Side-chain swaps in a minibinder against RelB

How does a helix hold on to a surface where long, flexible, positively charged side chains lie among leucines, a tyrosine and exposed loop backbone? Charged groups need partners to make up for the water they lose, while nonpolar groups need a close fit. This is the problem posed by a site on the bacterial addiction module antitoxin RelB.

Target sequence: MGQKGKLNIKYHPKVKSEDIPRLSSNIAVRIENAIRNRLMVNPIKYGFYLRGTLSGYRKLRVGDWRIIYRIVDKEIRIIAIGNRKDVYKFANIRK

The starting binder, 91 residues long: DYLLDDLDDVLDLLLLQLDKDDGDDDAENMKRSYRQSHEMFRDFGEKILRYLRERRNSNPDSSRRLRRIRRRGRRLYRRFIRKYRRKGVIQ

A model of the two together, with the target as the first chain:
Amino acid sequence: MGQKGKLNIKYHPKVKSEDIPRLSSNIAVRIENAIRNRLMVNPIKYGFYLRGTLSGYRKLRVGDWRIIYRIVDKEIRIIAIGNRKDVYKFANIRK
Amino acid sequence: DYLLDDLDDVLDLLLLQLDKDDGDDDAENMKRSYRQSHEMFRDFGEKILRYLRERRNSNPDSSRRLRRIRRRGRRLYRRFIRKYRRKGVIQ
């Protein structure tokens, strides 16, 4: 991804219906800031590549929380947002 | 502790790797899955060694957490070996 600035973000439906509602207001704000200030700015620089069954996906760390995503063309596709103890299971089911 | 969190993340990914349904995979795909898993365990071990080299002081909480991480890693490794013995990939 060489494009800086504005990238398109798509959320898996369960991110909106399940993951975001589980966040407290404080965590939701931190997640939103991380998306805007790190992920949308440079999703390759700030994210870490995952191995195994989630190969092809990346994680962005926000404290104990993770944003699992992949980059397709000019889109950042967020498949899961959650606590590190749960999020990889959610992502693996949804991929 | 960022490094300990990373070790836990590797173990969670290893669990997903070992839980995947590959009962209908052919022999070549099973060998590939074995190698993938083995490389993830090697990566886990290297990360533990790096943590031990880079920590300045350990406190009781971090030491206890590392012991739990290593114990979980050993359990997953035994499960990994057992799985691929059953499938005939290793002796």

All structures and outcomes here are computed, so statements about binding describe predicted interfaces that no experiment has tested. The binder meets the target mainly through helix 1, with some help from helix 2. Each design is made from the current lead, initially the starting binder, and compared with it.

1. Q: What happens when D5W puts a large aromatic ring on helix 1?
A: The design scores far below the start. Binder Asp5 forms salt bridges with the target's Arg61 and Arg84, although it lies near target Asp64. With tryptophan, the model cannot place the binder reliably. Lost charge, added bulk or both may be responsible.

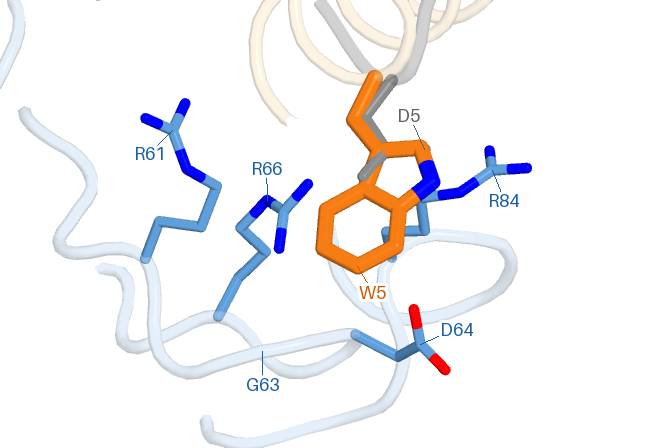
D5W, with the old side chain in gray, the new one in orange and target residues, including Arg61, Asp64 and Arg84, in blue. These views use one predicted model apiece and draw its polar contacts as dashes; the description keeps to bonds found in a majority of the models.

2. Q: Does it matter if D6E lengthens a helix 1 acid by one methylene?
A: By the model, this design is more likely to bind, and it becomes the current lead. Binder Asp6 pairs only with the target's Lys59, whereas Glu6 pairs with both Lys59 and Arg61. Elsewhere, binder Tyr2 and Asp12 gain contacts with target Phe48 and Tyr88 respectively, while binder Asp5 lets go of target Arg84. The longer reach probably lets one acid serve two bases.

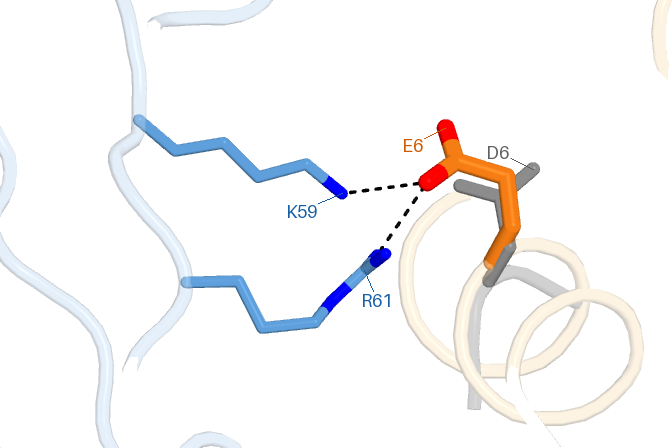
D6E beside the target's Lys59 and Arg61.

3. Q: How does M40Q, on helix 2, fare?
A: It scores far below the current lead. Binder Met40 rests against the target's loop at Arg51 and Gly52, and with glutamine no dependable complex emerges. The two side chains are similar in length, which suggests that this contact needs methionine's nonpolar character.

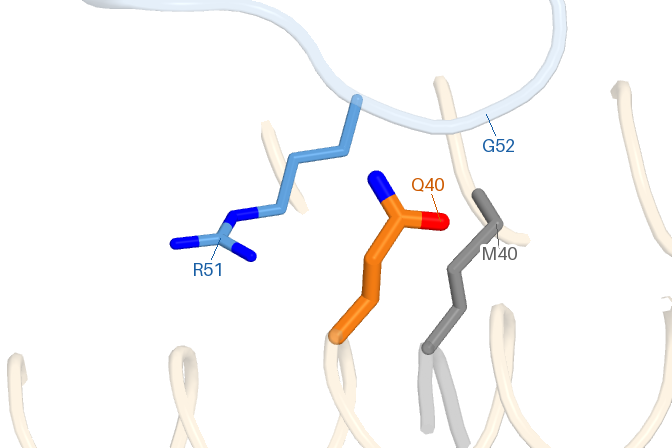
M40Q with the target's Arg51 and Gly52.

4. Q: What does L16N do on helix 1?
A: The model makes binding far less likely. Binder Leu16 lies against Tyr88 and Asn92 on a target helix, while the asparagine design has no well-defined placement. An amide is costly to strip of water and probably covers the aromatic ring poorly.

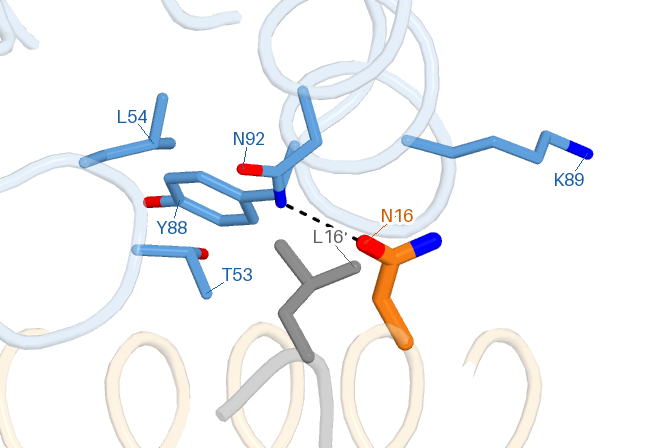
L16N near the target's Tyr88, Lys89 and Asn92.

5. Q: And L16V, at the same position?
A: This design scores above the current lead and replaces it. Binder Val16 touches the target's Lys89 as well as Tyr88 and Asn92, and binder Gln36 now meets target Gly52. Binder Asp9 loses its hydrogen bond to target Tyr88, and binder Lys20 leaves target Thr53. A shorter side chain that remains nonpolar may let the helices sit together more comfortably.

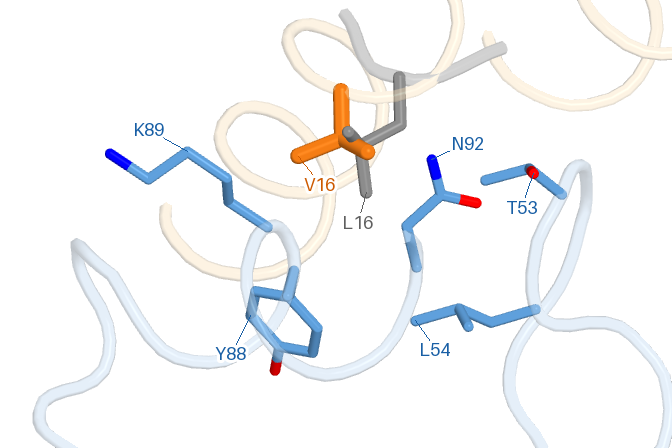
L16V facing the target's Tyr88, Lys89 and Asn92.

6. Q: What comes of lengthening another helix 1 acid with D5E?
A: The design scores about level with the current lead, which stays. Binder Asp5 at this point only grazes the target's Arg61. Glu5 reaches target Arg66 for a salt bridge but also approaches target Asp64, so attraction and repulsion may cancel.

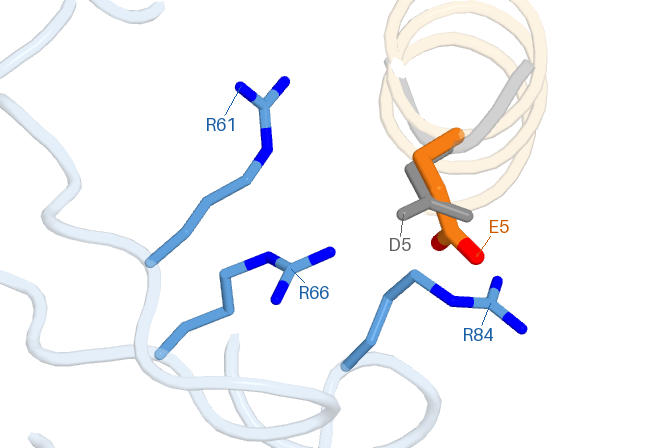
D5E among the target's Arg61, Arg66 and Arg84.

7. Q: How does helix 1 take the pair Y2D/D8E?
A: Binding is more likely, by the model, and this becomes the current lead. Binder Tyr2 lies against the target's Phe48 and Arg61, whereas Asp2 has no lasting partner. Binder Glu8 keeps the contact that Asp8 makes with target Arg84 and adds a salt bridge. That bridge is a plausible cause, but the two swaps come together and neither can claim the gain alone.

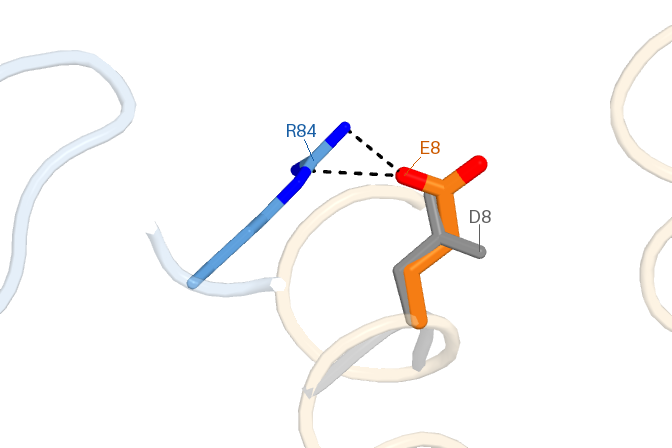
D8E next to the target's Arg84.

8. Q: What if E6W/D12A replaces two acids on helix 1?
A: It scores below the current lead. Binder Glu6 bridges the target's Lys59 and Arg61, but Trp6 merely brushes Lys59. Binder Ala12 touches target Tyr88, as Asp12 does. Binder Leu13 and Asp43 also lose packing against target Leu50 and Arg51 respectively. The missing salt bridges seem the likeliest cause, though neither swap is tested alone.

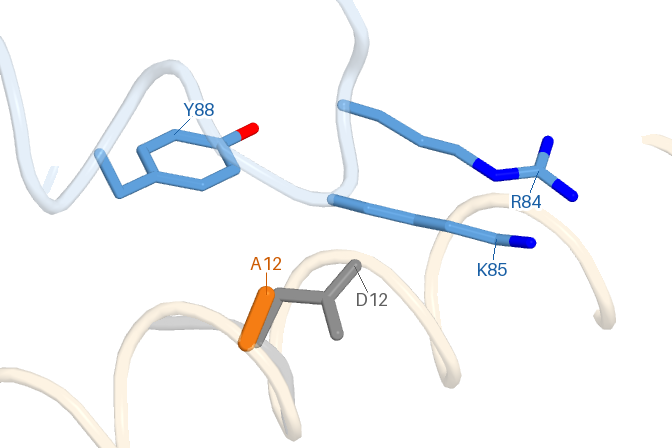
D12A with the target's Arg84, Lys85 and Tyr88.

9. Q: Where does L13A/D43N, with one swap on each contacting helix, land?
A: Far below the current lead. Binder Leu13 nestles among the target's Leu50, Leu54 and Tyr88, and binder Asp43 pairs with target Arg51. After the swaps, the model finds no convincing arrangement. Alanine probably leaves a nonpolar gap, and asparagine gives up a charge, but their shares of the loss are unknown.

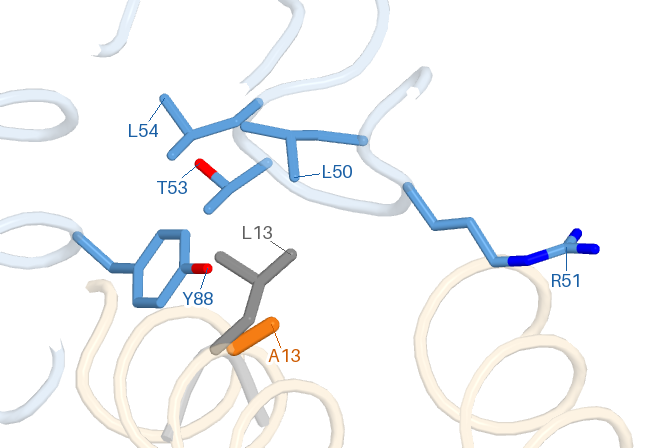
L13A laid onto the earlier design's pose, among the target's Leu50, Leu54 and Tyr88.

10. Q: What follows from D5L/E8G on helix 1?
A: By the model, the design is far less likely to bind. Binder Asp5 and Glu8 both form salt bridges with the target's Arg84, and without them the binder's position becomes uncertain. Arg84 loses both partners at once, and flexible glycine may also loosen the helix.

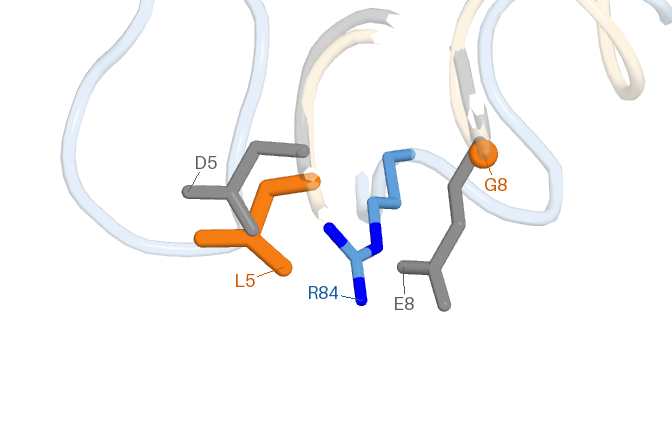
D5L/E8G laid onto the earlier design's pose, beside the target's Arg84.

11. Q: How does V16L, which restores leucine, compare in this setting?
A: It scores below the current lead. Binder Leu16 keeps valine's contacts with the target's Tyr88, Lys89 and Asn92 and adds Thr53 and Leu54. However, binder Leu13 loses target Leu50 and Leu54. The larger side chain appears to gain its contacts at the expense of its neighbor one turn away.

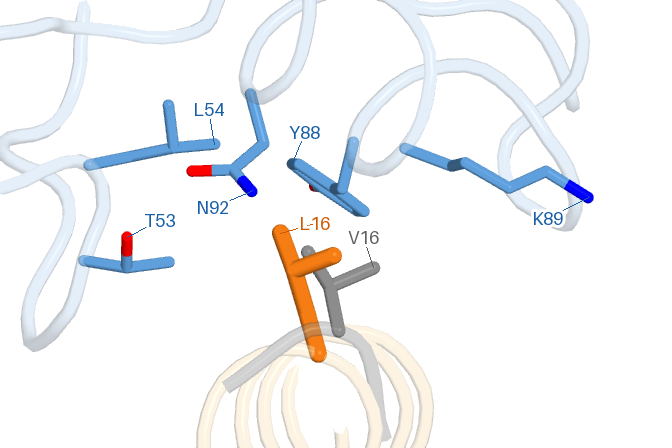
V16L with the target's Thr53, Leu54, Tyr88, Lys89 and Asn92.

12. Q: What about returning to the shorter acid with E6D?
A: The model rates it less likely to bind. Binder Asp6 keeps a salt bridge to the target's Arg61 but lacks the one Glu6 makes to Lys59. As in the starting binder, aspartate serves just one of the two bases, which points to reach as the difference.

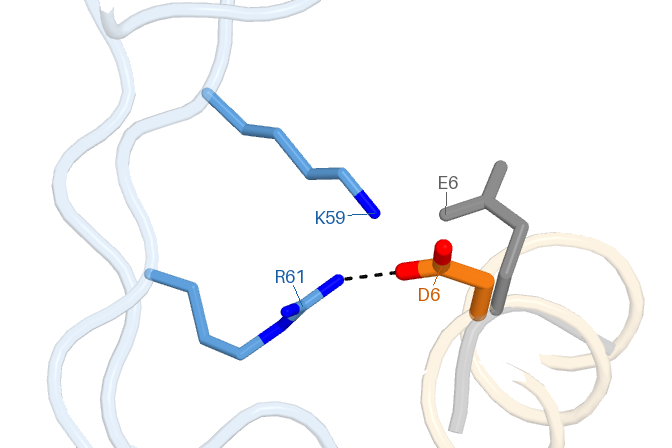
E6D near the target's Lys59 and Arg61.

13. Q: What does an aromatic ring on helix 2 do in Q36Y?
A: The design scores below the current lead. Binder Gln36 and Tyr36 both lie against Gly52 in the target's loop, so the contacts do not explain the drop.

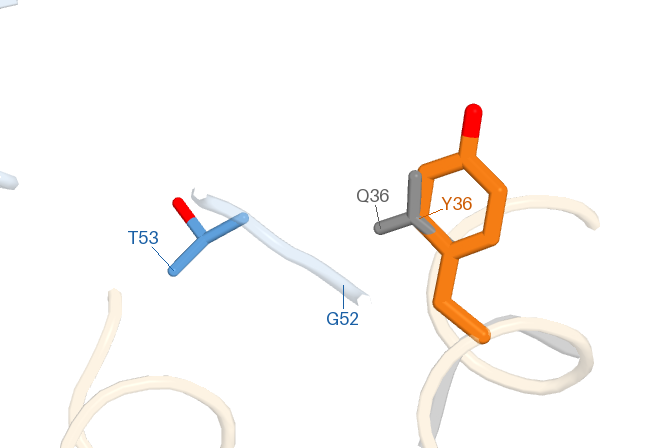
Q36Y beside the target's Gly52 and Thr53.

14. Q: How does D12T/Q36R, spanning helices 1 and 2, turn out?
A: It is about as likely to bind, by the model, and is not carried forward. Binder Thr12 and Arg36 preserve the contacts with target Tyr88 and Gly52 respectively. Binder Asp9 gains a salt bridge to target Arg84, and binder Gln17 settles against target Thr53. Against that, binder Leu13 loses target Leu50, and binder Lys20 nears the like charge of target Lys95. These shifts may offset one another.

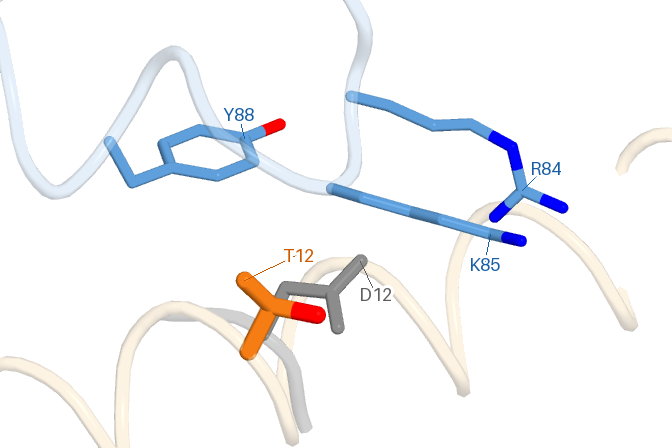
D12T near the target's Arg84, Lys85 and Tyr88.

15. Q: What is the result of E6D/Q36I?
A: This pair scores below the current lead. Binder Asp6 again holds the target's Arg61 without Lys59, and binder Ile36 makes only faint contact with target Gly52, where glutamine rests. Design 12 shows that E6D is enough for a drop, leaving isoleucine's part unclear.

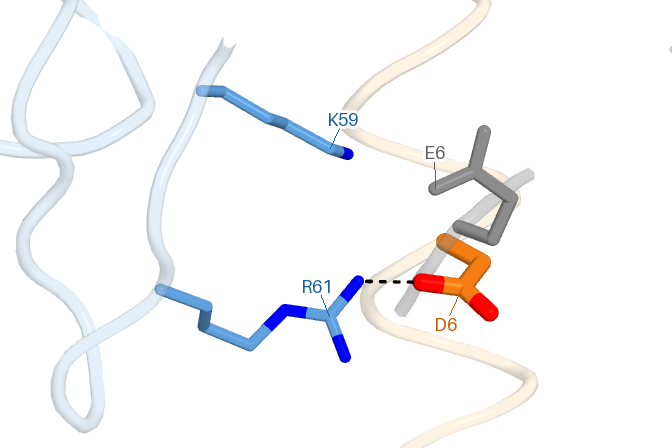
E6D with the target's Lys59 and Arg61.

16. Q: What happens when D43H exchanges a helix 2 acid for histidine?
A: It scores about the same, and the current lead is kept. Binder His43 still lies against the target's Arg51, with a hydrogen bond in place of Asp43's salt bridge. A polar contact seems sufficient here. That hints, without proving it, that L13A is the costlier swap in design 9.

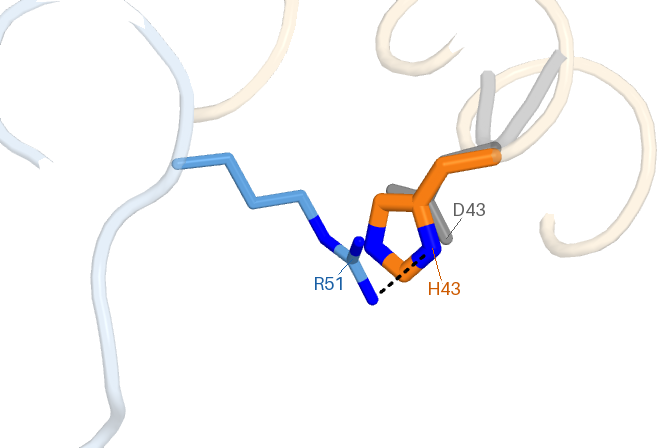
D43H next to the target's Arg51.

17. Q: How does Q17Y, late in helix 1, perform?
A: Binding becomes far less likely, by the model. Binder Gln17 touches the target's Gly52 and hydrogen-bonds to the backbone of Thr53. The tyrosine design yields no trustworthy complex. A bulky, rigid ring probably cannot reproduce the amide's fit against this loop.

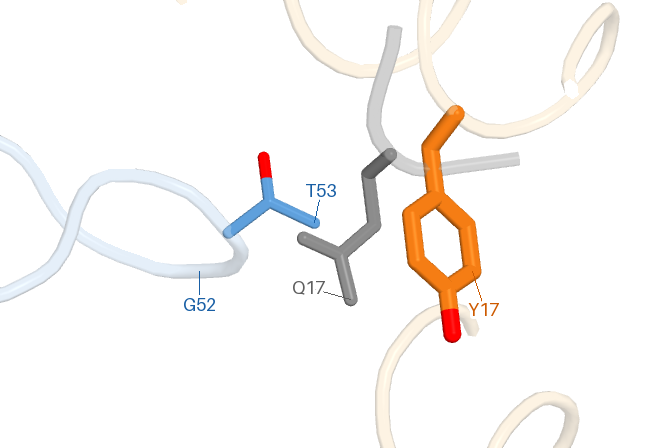
Q17Y with the target's Gly52 and Thr53.

18. Q: What does the single helix 1 swap E8V do?
A: It scores far below the current lead. Binder Val8 still touches the target's Arg84, but Glu8's salt bridge is gone. Touching the arginine is apparently not enough without the opposite charge, and valine's weaker preference for helices may add to the cost.

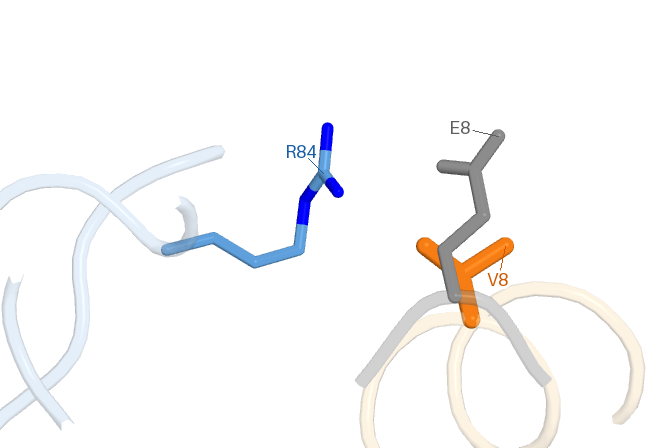
E8V beside the target's Arg84.

19. Q: How does V16R/Q36M, on helices 1 and 2, compare?
A: The model finds it far less likely to bind. Binder Val16 fits against the target's Tyr88, Lys89 and Asn92, and binder Gln36 against target Gly52, whereas the new design cannot be placed with confidence. A long, positive arginine beside Lys89 is the natural suspect, though methionine may contribute.

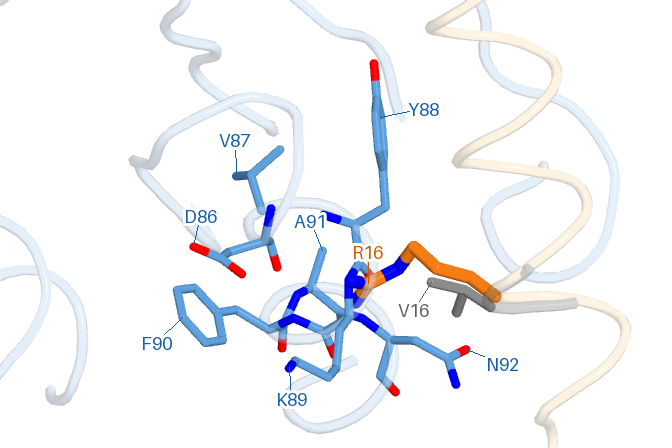
V16R laid onto the earlier design's pose, near the target's Tyr88, Lys89 and Asn92.

The best overall is design 7, which carries Y2D/D6E/D8E/L16V. It scores far above the start, and its interface is predicted with confidence.

Final sequence: DDLLDELEDVLDLLLVQLDKDDGDDDAENMKRSYRQSHEMFRDFGEKILRYLRERRNSNPDSSRRLRRIRRRGRRLYRRFIRKYRRKGVIQ

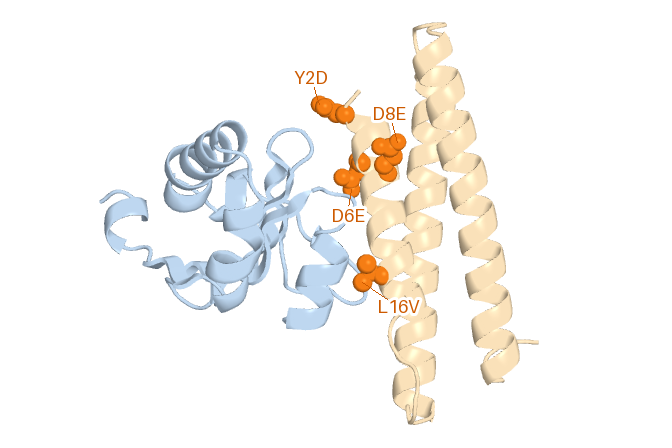
The final complex, with the target in pale blue, the binder in pale orange and the side chains that differ from the start as orange spheres.

What, then, does this target want? The predictions favor an acidic stretch of helix 1 facing its basic residues. Binder Asp5 and Glu8 pair with target Arg84, and binder Glu6 spans target Lys59 and Arg61, a task that suits glutamate better than aspartate. Binder Asp9, never varied, pairs with the target's Lys59, Arg61 and Arg66 and hydrogen-bonds to its Tyr88.

Further along, the model favors nonpolar side chains of fitting size: binder Leu13 among target Leu50, Leu54 and Tyr88, and the compact binder Val16 against the target's helix. The target's loop is met by binder Gln17, with its hydrogen bond to the backbone, and by binder Met40, which lies against target Arg51 while binder Glu39 and Asp43 pair with its charge. There is some latitude, since histidine at binder position 43 scores about level, as does threonine at 12 combined with arginine at 36.

The predictions argue against trading the binder's acids at 5, 6 or 8 for nonpolar residues, making 16 or 40 polar, enlarging 16, placing tyrosine at 17 or 36 and, probably, shrinking 13. They favor acids long enough to reach their partners, beside nonpolar groups that fit without displacing their neighbors.